# Fitting a helical minibinder to a sigma-70 region 4 protein

How can a small protein grip a surface that offers mostly short nonpolar side chains and bare backbone, with charged groups close by? That was the problem posed by a site on an RNA polymerase sigma-70 region 4 domain-containing protein from Vogesella. The structures and binding effects described here were all computed, and none was measured.

Target sequence: MSVAGDVLFDSVGQALRFAFLFKASVKGASVPGAVSIGSGRGLVGLDGAGEAGNIKRLIGDLPKVQAAALQARFSERVAACPCCMADAPAAEWLGCCVLLSGVAMGAASSCHEKLALDLTMRHFGDKRLTFEMLGGRYGCSADQVRKINNKVAGALRAVEHAAQAKISDWLIASGYIDHCQEVEAVC

Starting binder sequence: MSHDEWFEEWDSSLEEALKEAMEYFKETNGSDSESVKKMESFLREIKEMFRDYVKEMKRRSES

The two are predicted to dock like this:
Amino acid sequence: MSVAGDVLFDSVGQALRFAFLFKASVKGASVPGAVSIGSGRGLVGLDGAGEAGNIKRLIGDLPKVQAAALQARFSERVAACPCCMADAPAAEWLGCCVLLSGVAMGAASSCHEKLALDLTMRHFGDKRLTFEMLGGRYGCSADQVRKINNKVAGALRAVEHAAQAKISDWLIASGYIDHCQEVEAVC
Amino acid sequence: MSHDEWFEEWDSSLEEALKEAMEYFKETNGSDSESVKKMESFLREIKEMFRDYVKEMKRRSES
């Protein structure tokens, strides 16, 4: 159901990024209402934290692999120290990749634990993990890693697609997005 | 936030995230399986690598 003729989000992807990346600023926010920096039809002003929380609760009702796939796709991948240049994989992102590595192992019989985690991390954005590097790391050719990756990526995309379809249905029913939105598989 | 506070928050967050992930991994592969042992060992290696990296960055920032 639309509010004032406009929906809150343009797409399921925008809603998911909002839910995972929304941060209520506490600097200058001793009053209620962390400022949302939405420029589209998304949330502005005082209510962003509530809507981000509502969407996260919907995600929490998904099967664990589906929730993890959405978080791996849409949450911050890197945690950076605010006082220096140090950075690391974001803790929750890495945890999602560990969980999803079980899916990767199931997709290809030759995909052992370490390769499964590396290919999962690569799938969700860490493209520094090249097939050449992984082949050298695990003692097989880059082409063999690529073939394993094709199976792993296919299985992960299927989980992502199923998860996004469920969230899209909930968001449409709640009036947060338009009926015309399509579920996007991100490659 | 200080460097130490950032690292402790990251380490704590990772321990919590890994508990849930490893529970699922164990359910899929068996709690005492070789796969679980190898993944736990690999995750320890990763944490130590980042701990050493962060310690070096802390040393640089304090000089």

The binder had 63 residues, so any residue numbered 64 or higher belongs to the target. Binder helix 1 ran from a cysteine-rich stretch around target C81 along the helix bearing L94, V98 and L99. Helix 2 returned past target E113, K114 and L117 toward A86. Each variant was made from, and compared with, the best design so far, called the parent sequence.

## The binder's N-terminus and the face of helix 1

S2W was predicted to be harmless but no better, and it was not kept. Serine in the binder's opening loop had only grazed target C83, whereas tryptophan lay against both P82 and C83. Binder M1 lost its own contact with P82, so the large ring may have largely replaced packing that a neighbour had already supplied.

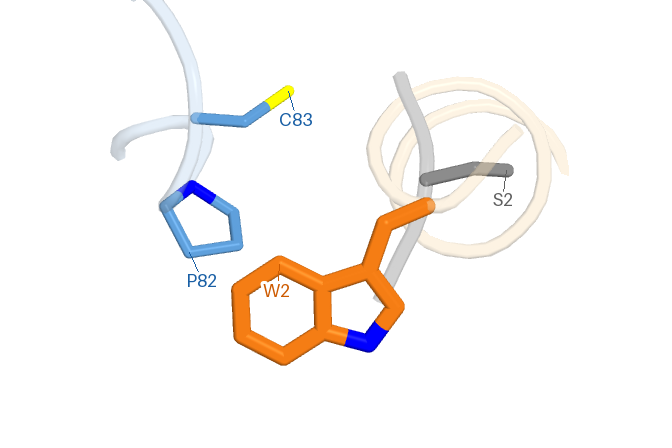
S2W beside target P82 and C83, with the old side chain in gray, the new one in orange and target residues in blue. Here and below, any dashes link polar atoms that lie close in one sampled model; the text goes by what most predictions agree on, which may be fewer bonds.

Y24D left the modelled interface about as good as before, so tyrosine stayed. Its ring had rested on target V65 and L99. Aspartate gave up V65, kept L99 and formed a salt bridge with K64. A charge pair may have compensated for the lost nonpolar contact.

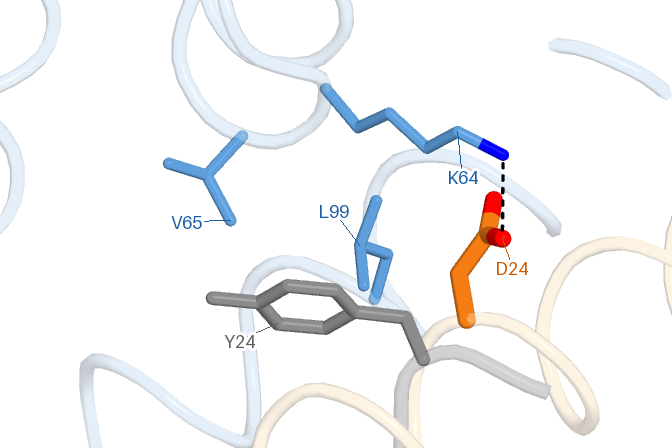
Y24D with target K64, V65 and L99.

L14A was level with the parent sequence by the score and was set aside. Leucine had touched target A91 and L94, while alanine scarcely reached A91. Binder L18 picked up a contact with L94, which may explain why shortening the side chain cost so little.

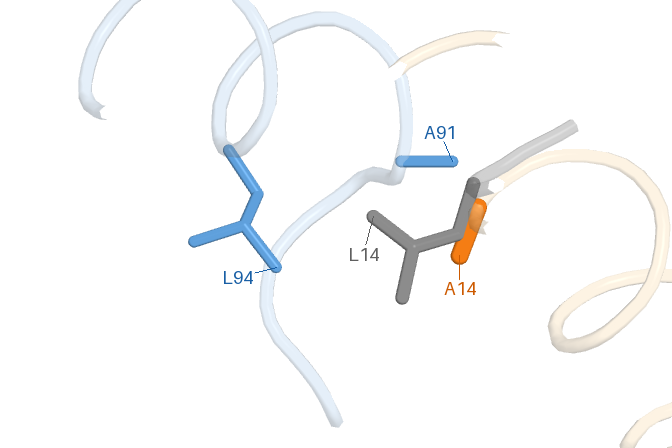
L14A with target A91 and L94.

Y24F was predicted to be neutral, and the parent sequence stood. Phenylalanine retained the contacts with target V65 and L99 and also leaned on K64. The two side chains differ only by a hydroxyl, so that group apparently contributed little.

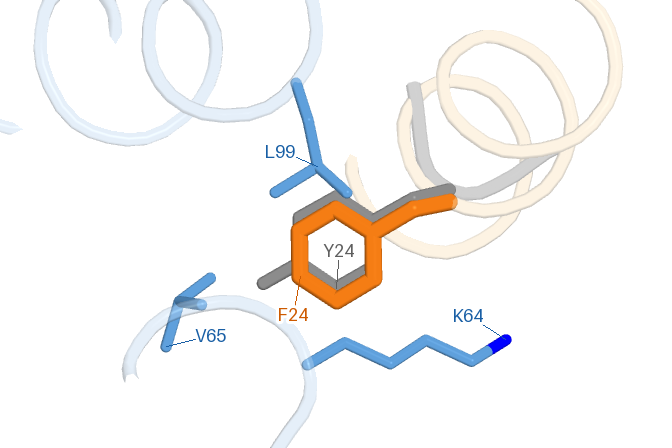
Y24F near target K64, V65 and L99.

With F25N, predicted binding held steady, and the mutation was not adopted. The ring had covered target G102 and M105, while asparagine instead made a hydrogen bond to the backbone of V98. An amide can offset the cost of leaving water by finding a backbone partner, and here the exchange seemed roughly even.

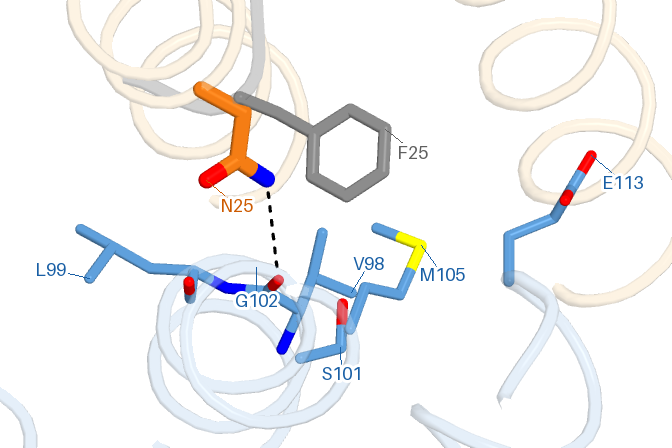
F25N among target V98, L99, S101, G102, M105 and E113.

## The target's strand around A86 and the adjoining helix

Y53R was predicted to be neither helpful nor harmful and was not carried forward. Tyrosine on binder helix 2 had sat against target A86. Arginine lost that contact and came near the like charge of target R128, while binder H3 gained C84. These contacts do not clearly explain why the change was tolerated.

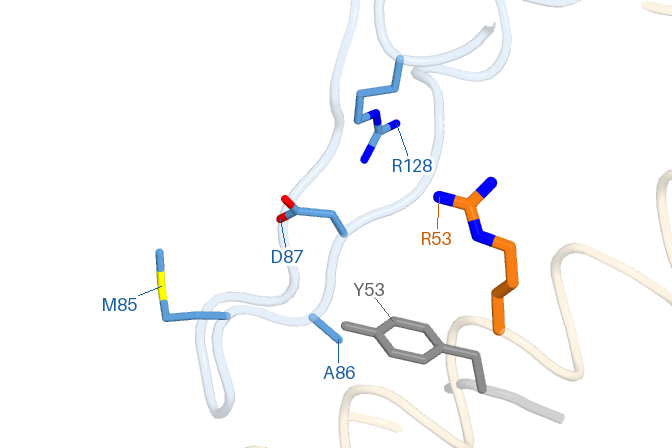
Y53R with target M85, A86, D87 and R128.

L14F was predicted to boost binding and entered the parent sequence. Where leucine had met target A91 and L94, phenylalanine settled on L94. Binder W10 moved its packing from A88 to A91, F25 reached L99, and K38 formed a salt bridge with E113, although W6 lost its hydrogen bond to the A80 backbone. Since alanine had been tolerated at position 14, leucine was probably contributing little. The ring may have helped through its own fit or through these adjustments around it.

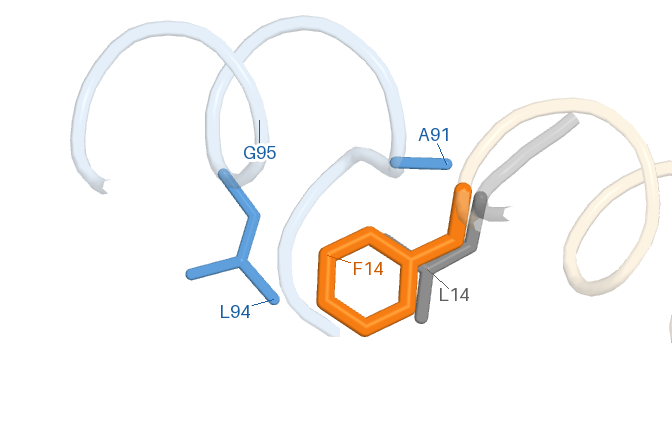
L14F with target A91, L94 and G95.

The M57Q variant was superior by the score and became the parent sequence. In the L14F background, this methionine near the end of helix 2 only brushed target A86 and D87, and glutamine did the same. The contacts therefore do not explain the gain, though a polar amide might suit a lightly buried position.

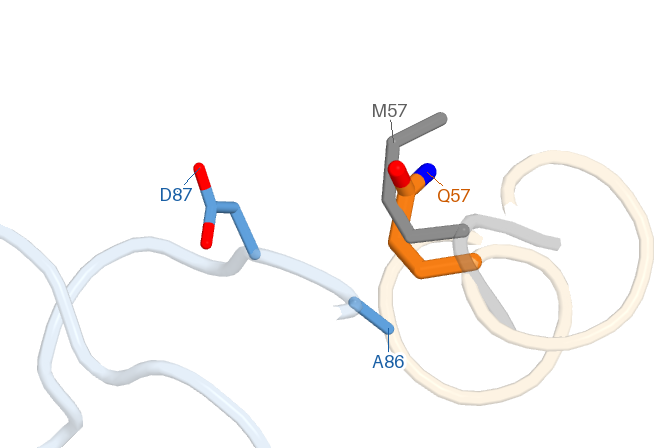
M57Q beside target A86 and D87.

## The nonpolar stretch from target P89 to V98

L43M made no appreciable difference to predicted binding, and leucine was retained. Both side chains reached from helix 2 to target V98. Methionine is more flexible but similar in bulk and also nonpolar, so it plausibly did the same job.

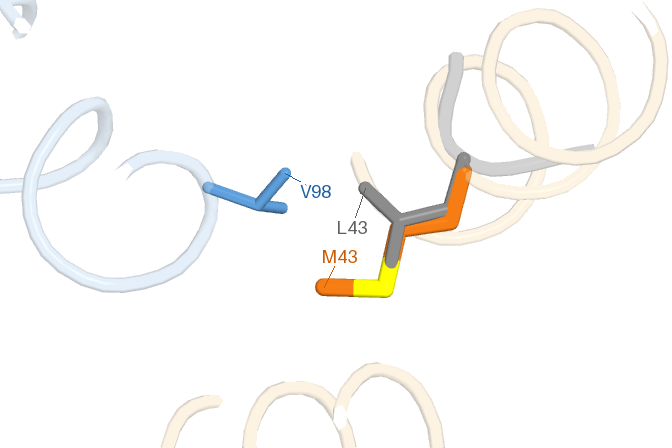
L43M with target V98.

With W10M the modelled interface deteriorated sharply, and the variant was discarded. Tryptophan on helix 1 had hydrogen-bonded to the backbone of target P89 while resting on A91. Methionine touched A79 and A91 but had no equivalent of the indole NH to donate that bond. Other contacts went too, including binder W6 with A88 and F50 with M121, suggesting that the rigid ring had also helped to seat its neighbours.

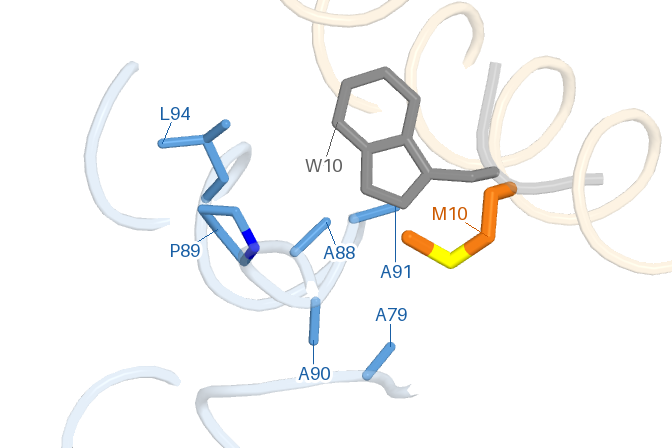
W10M among target A79, A88, P89, A90, A91 and L94.

L18E was predicted to be very harmful and was dropped. Leucine in the middle of helix 1 had lain against target V98, whereas glutamate found no lasting partner on the target. Binder A21 picked up V98, but M39 lost M105 and F50 lost M121. A carboxylate is costly to bury beside valine, so the mutation probably disrupted a nonpolar patch that supported both binder helices.

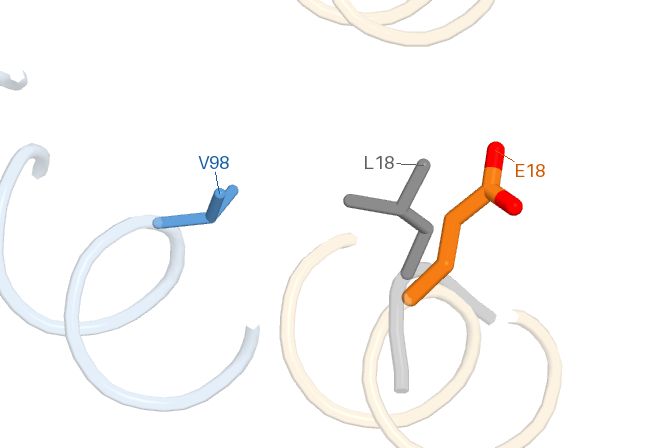
L18E with target V98.

W10Q was inferior by the score, so tryptophan remained. Glutamine only skimmed target A79 and A91 and did not reproduce the bond to the P89 backbone, although its amide can donate hydrogen bonds. Binder F50 also lost L94 and M121. Taken with W10M, this suggests that the position favored a donor held on a broad, rigid ring. The contacts leave unclear why methionine suffered the larger penalty.

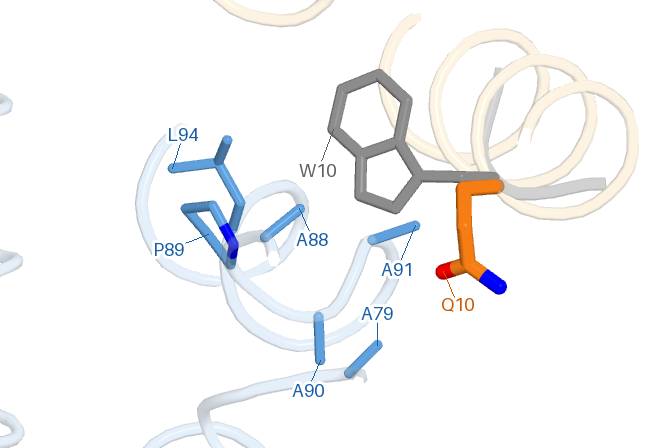
W10Q among target A79, A88, P89, A90, A91 and L94.

## The target's K114 helix and cysteine-rich loop

F42Y was predicted to diminish binding and was not kept. Phenylalanine on helix 2 had pressed against target E113, K114 and L117. Tyrosine contacted K114, L117 and D118 and made hydrogen bonds to D118, R137 and Y138. The binder also shifted on the target, with H3 losing C84, W6 losing A88 and F25 losing L99. Satisfying the new hydroxyl may have drawn helix 1 out of place, a reminder that added hydrogen bonds must be weighed against the fit of the whole interface.

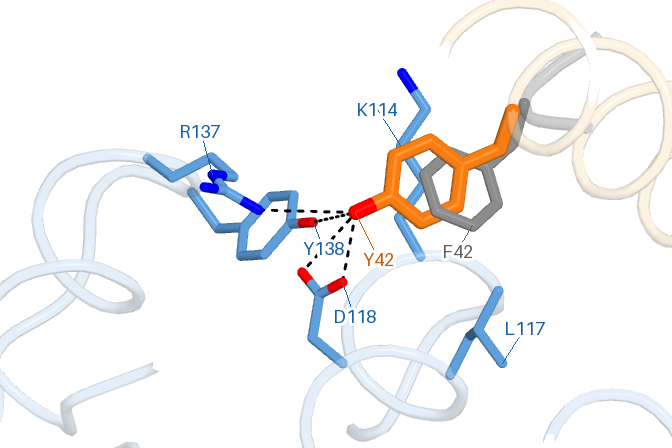
F42Y with target K114, L117, D118, R137 and Y138, the old binder laid onto the new pose.

H3F was comparable to the parent sequence by the score, and histidine stayed. At the start of helix 1, histidine had touched target C81 and C84, while phenylalanine touched C81 and A86. Either ring seemed adequate beside this cysteine-rich stretch, with no evident reward for the more hydrophobic one.

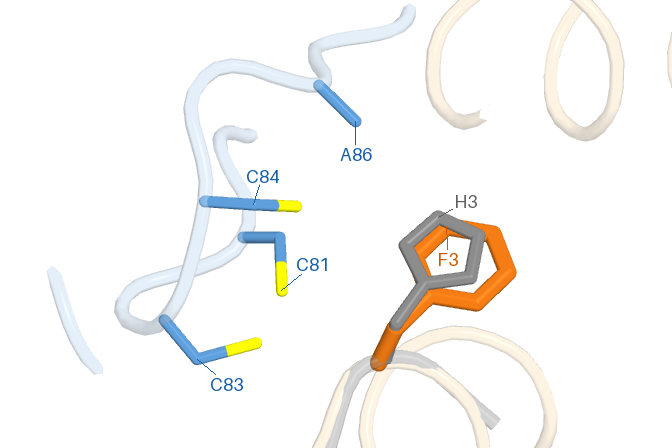
H3F beside target C81, C83, C84 and A86.

## The middle of both binder helices

The modelled interface improved with A17M/M49D/F50Y, and all three mutations were carried forward. On helix 1, alanine had hardly reached target A91 and G95, whereas M17 stretched across E92, G95 and C96. Glycine leaves an opening on a helix surface that a long side chain can cover.

On helix 2, M49 had made no persistent target contact, while D49 formed a salt bridge with K114. Y50 preserved phenylalanine's contacts with target L94 and M121 and added P89. Nearby, binder F14 gained G95, F42 gained M105 and I46 gained K114. Each mutation had a plausible benefit, but none was tested alone, so the credit belongs to the combination.

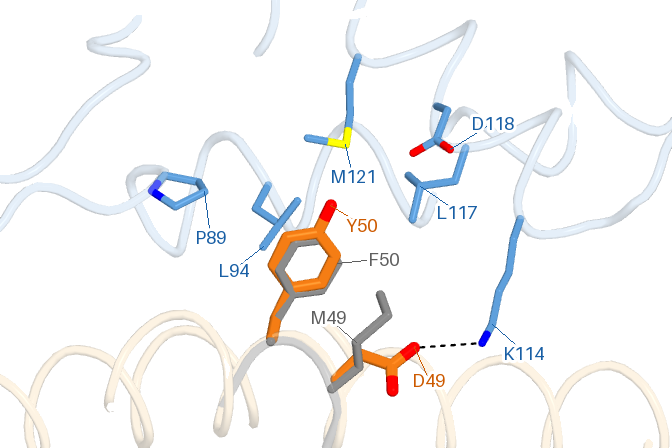
F50Y and M49D with target P89, L94, K114, L117, D118 and M121.

## The rim at target K64 and the binder's C-terminus

Y24D/K58H/E62M was predicted to be harmless without being helpful, and the parent sequence was unchanged. Aspartate again kept target L99 and lost V65, this time without a salt bridge to K64. At the other end of the interface, H58 rested on C84, where lysine had only grazed C84 and A86. M62 made glancing contact with C84, whereas glutamate had lacked a steady partner. The individual effects may have been small or may have cancelled.

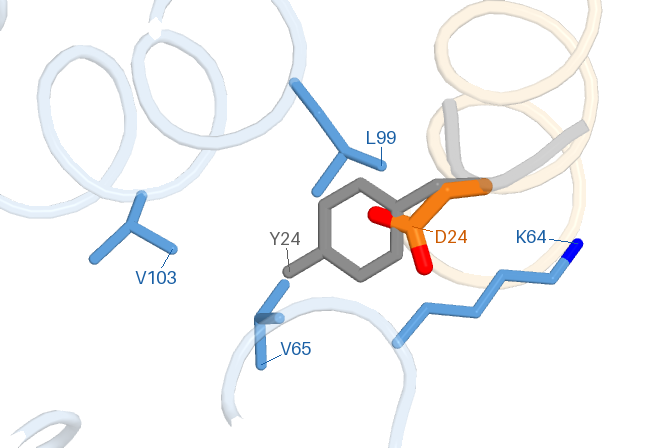
Y24D with target K64, V65, L99 and V103.

E23K left predicted binding essentially unchanged and was not adopted. Glutamate on helix 1 had formed a salt bridge with target K64. Lysine made no stable target contact, while binder Y24 came to lie against K64. Exposed charge pairs compete with water and often contribute little, which may explain why even a charge reversal was tolerated.

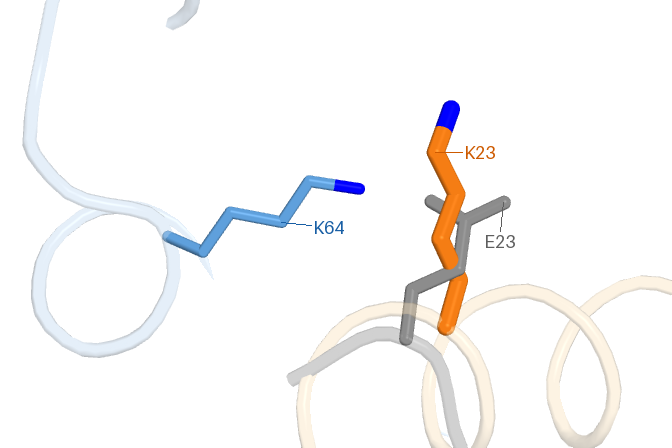
E23K with target K64.

## The interface as a whole

The best design combined L14F/A17M/M49D/F50Y/M57Q. It was far superior to the starting binder by the score, and its interface was predicted with confidence.

Final binder sequence: MSHDEWFEEWDSSFEEMLKEAMEYFKETNGSDSESVKKMESFLREIKEDYRDYVKEQKRRSES

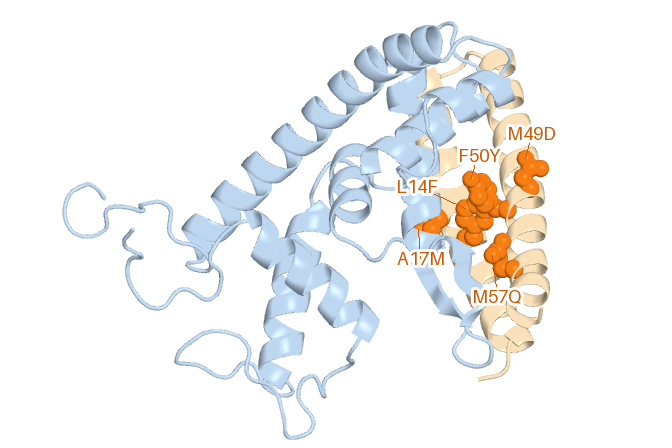
The whole final complex, with the target in pale blue, the binder in pale orange and side chains that differ from the start as orange spheres.

The predictions favored a largely nonpolar ridge along binder helix 1. The clearest requirements were tryptophan at position 10, bonded to the target's P89 backbone, and a nonpolar side chain such as leucine at position 18, against V98. Phenylalanine was preferred at position 14, over L94. On helix 2, position 42 favored phenylalanine against K114 and L117, and position 57 favored glutamine over methionine for reasons the contacts did not reveal. Binder M17 over G95, D49 paired with K114, and Y50 against P89, L94 and M121 were favored as a set.

Binder positions 2, 3, 23, 24, 25, 43 and 53 accepted the replacements tried without predicted gain. The changes to avoid, according to the predictions, were replacing the W10 indole with a flexible chain, putting a carboxylate at position 18, and adding a hydroxyl to F42, whose new hydrogen bonds came with a shifted binder.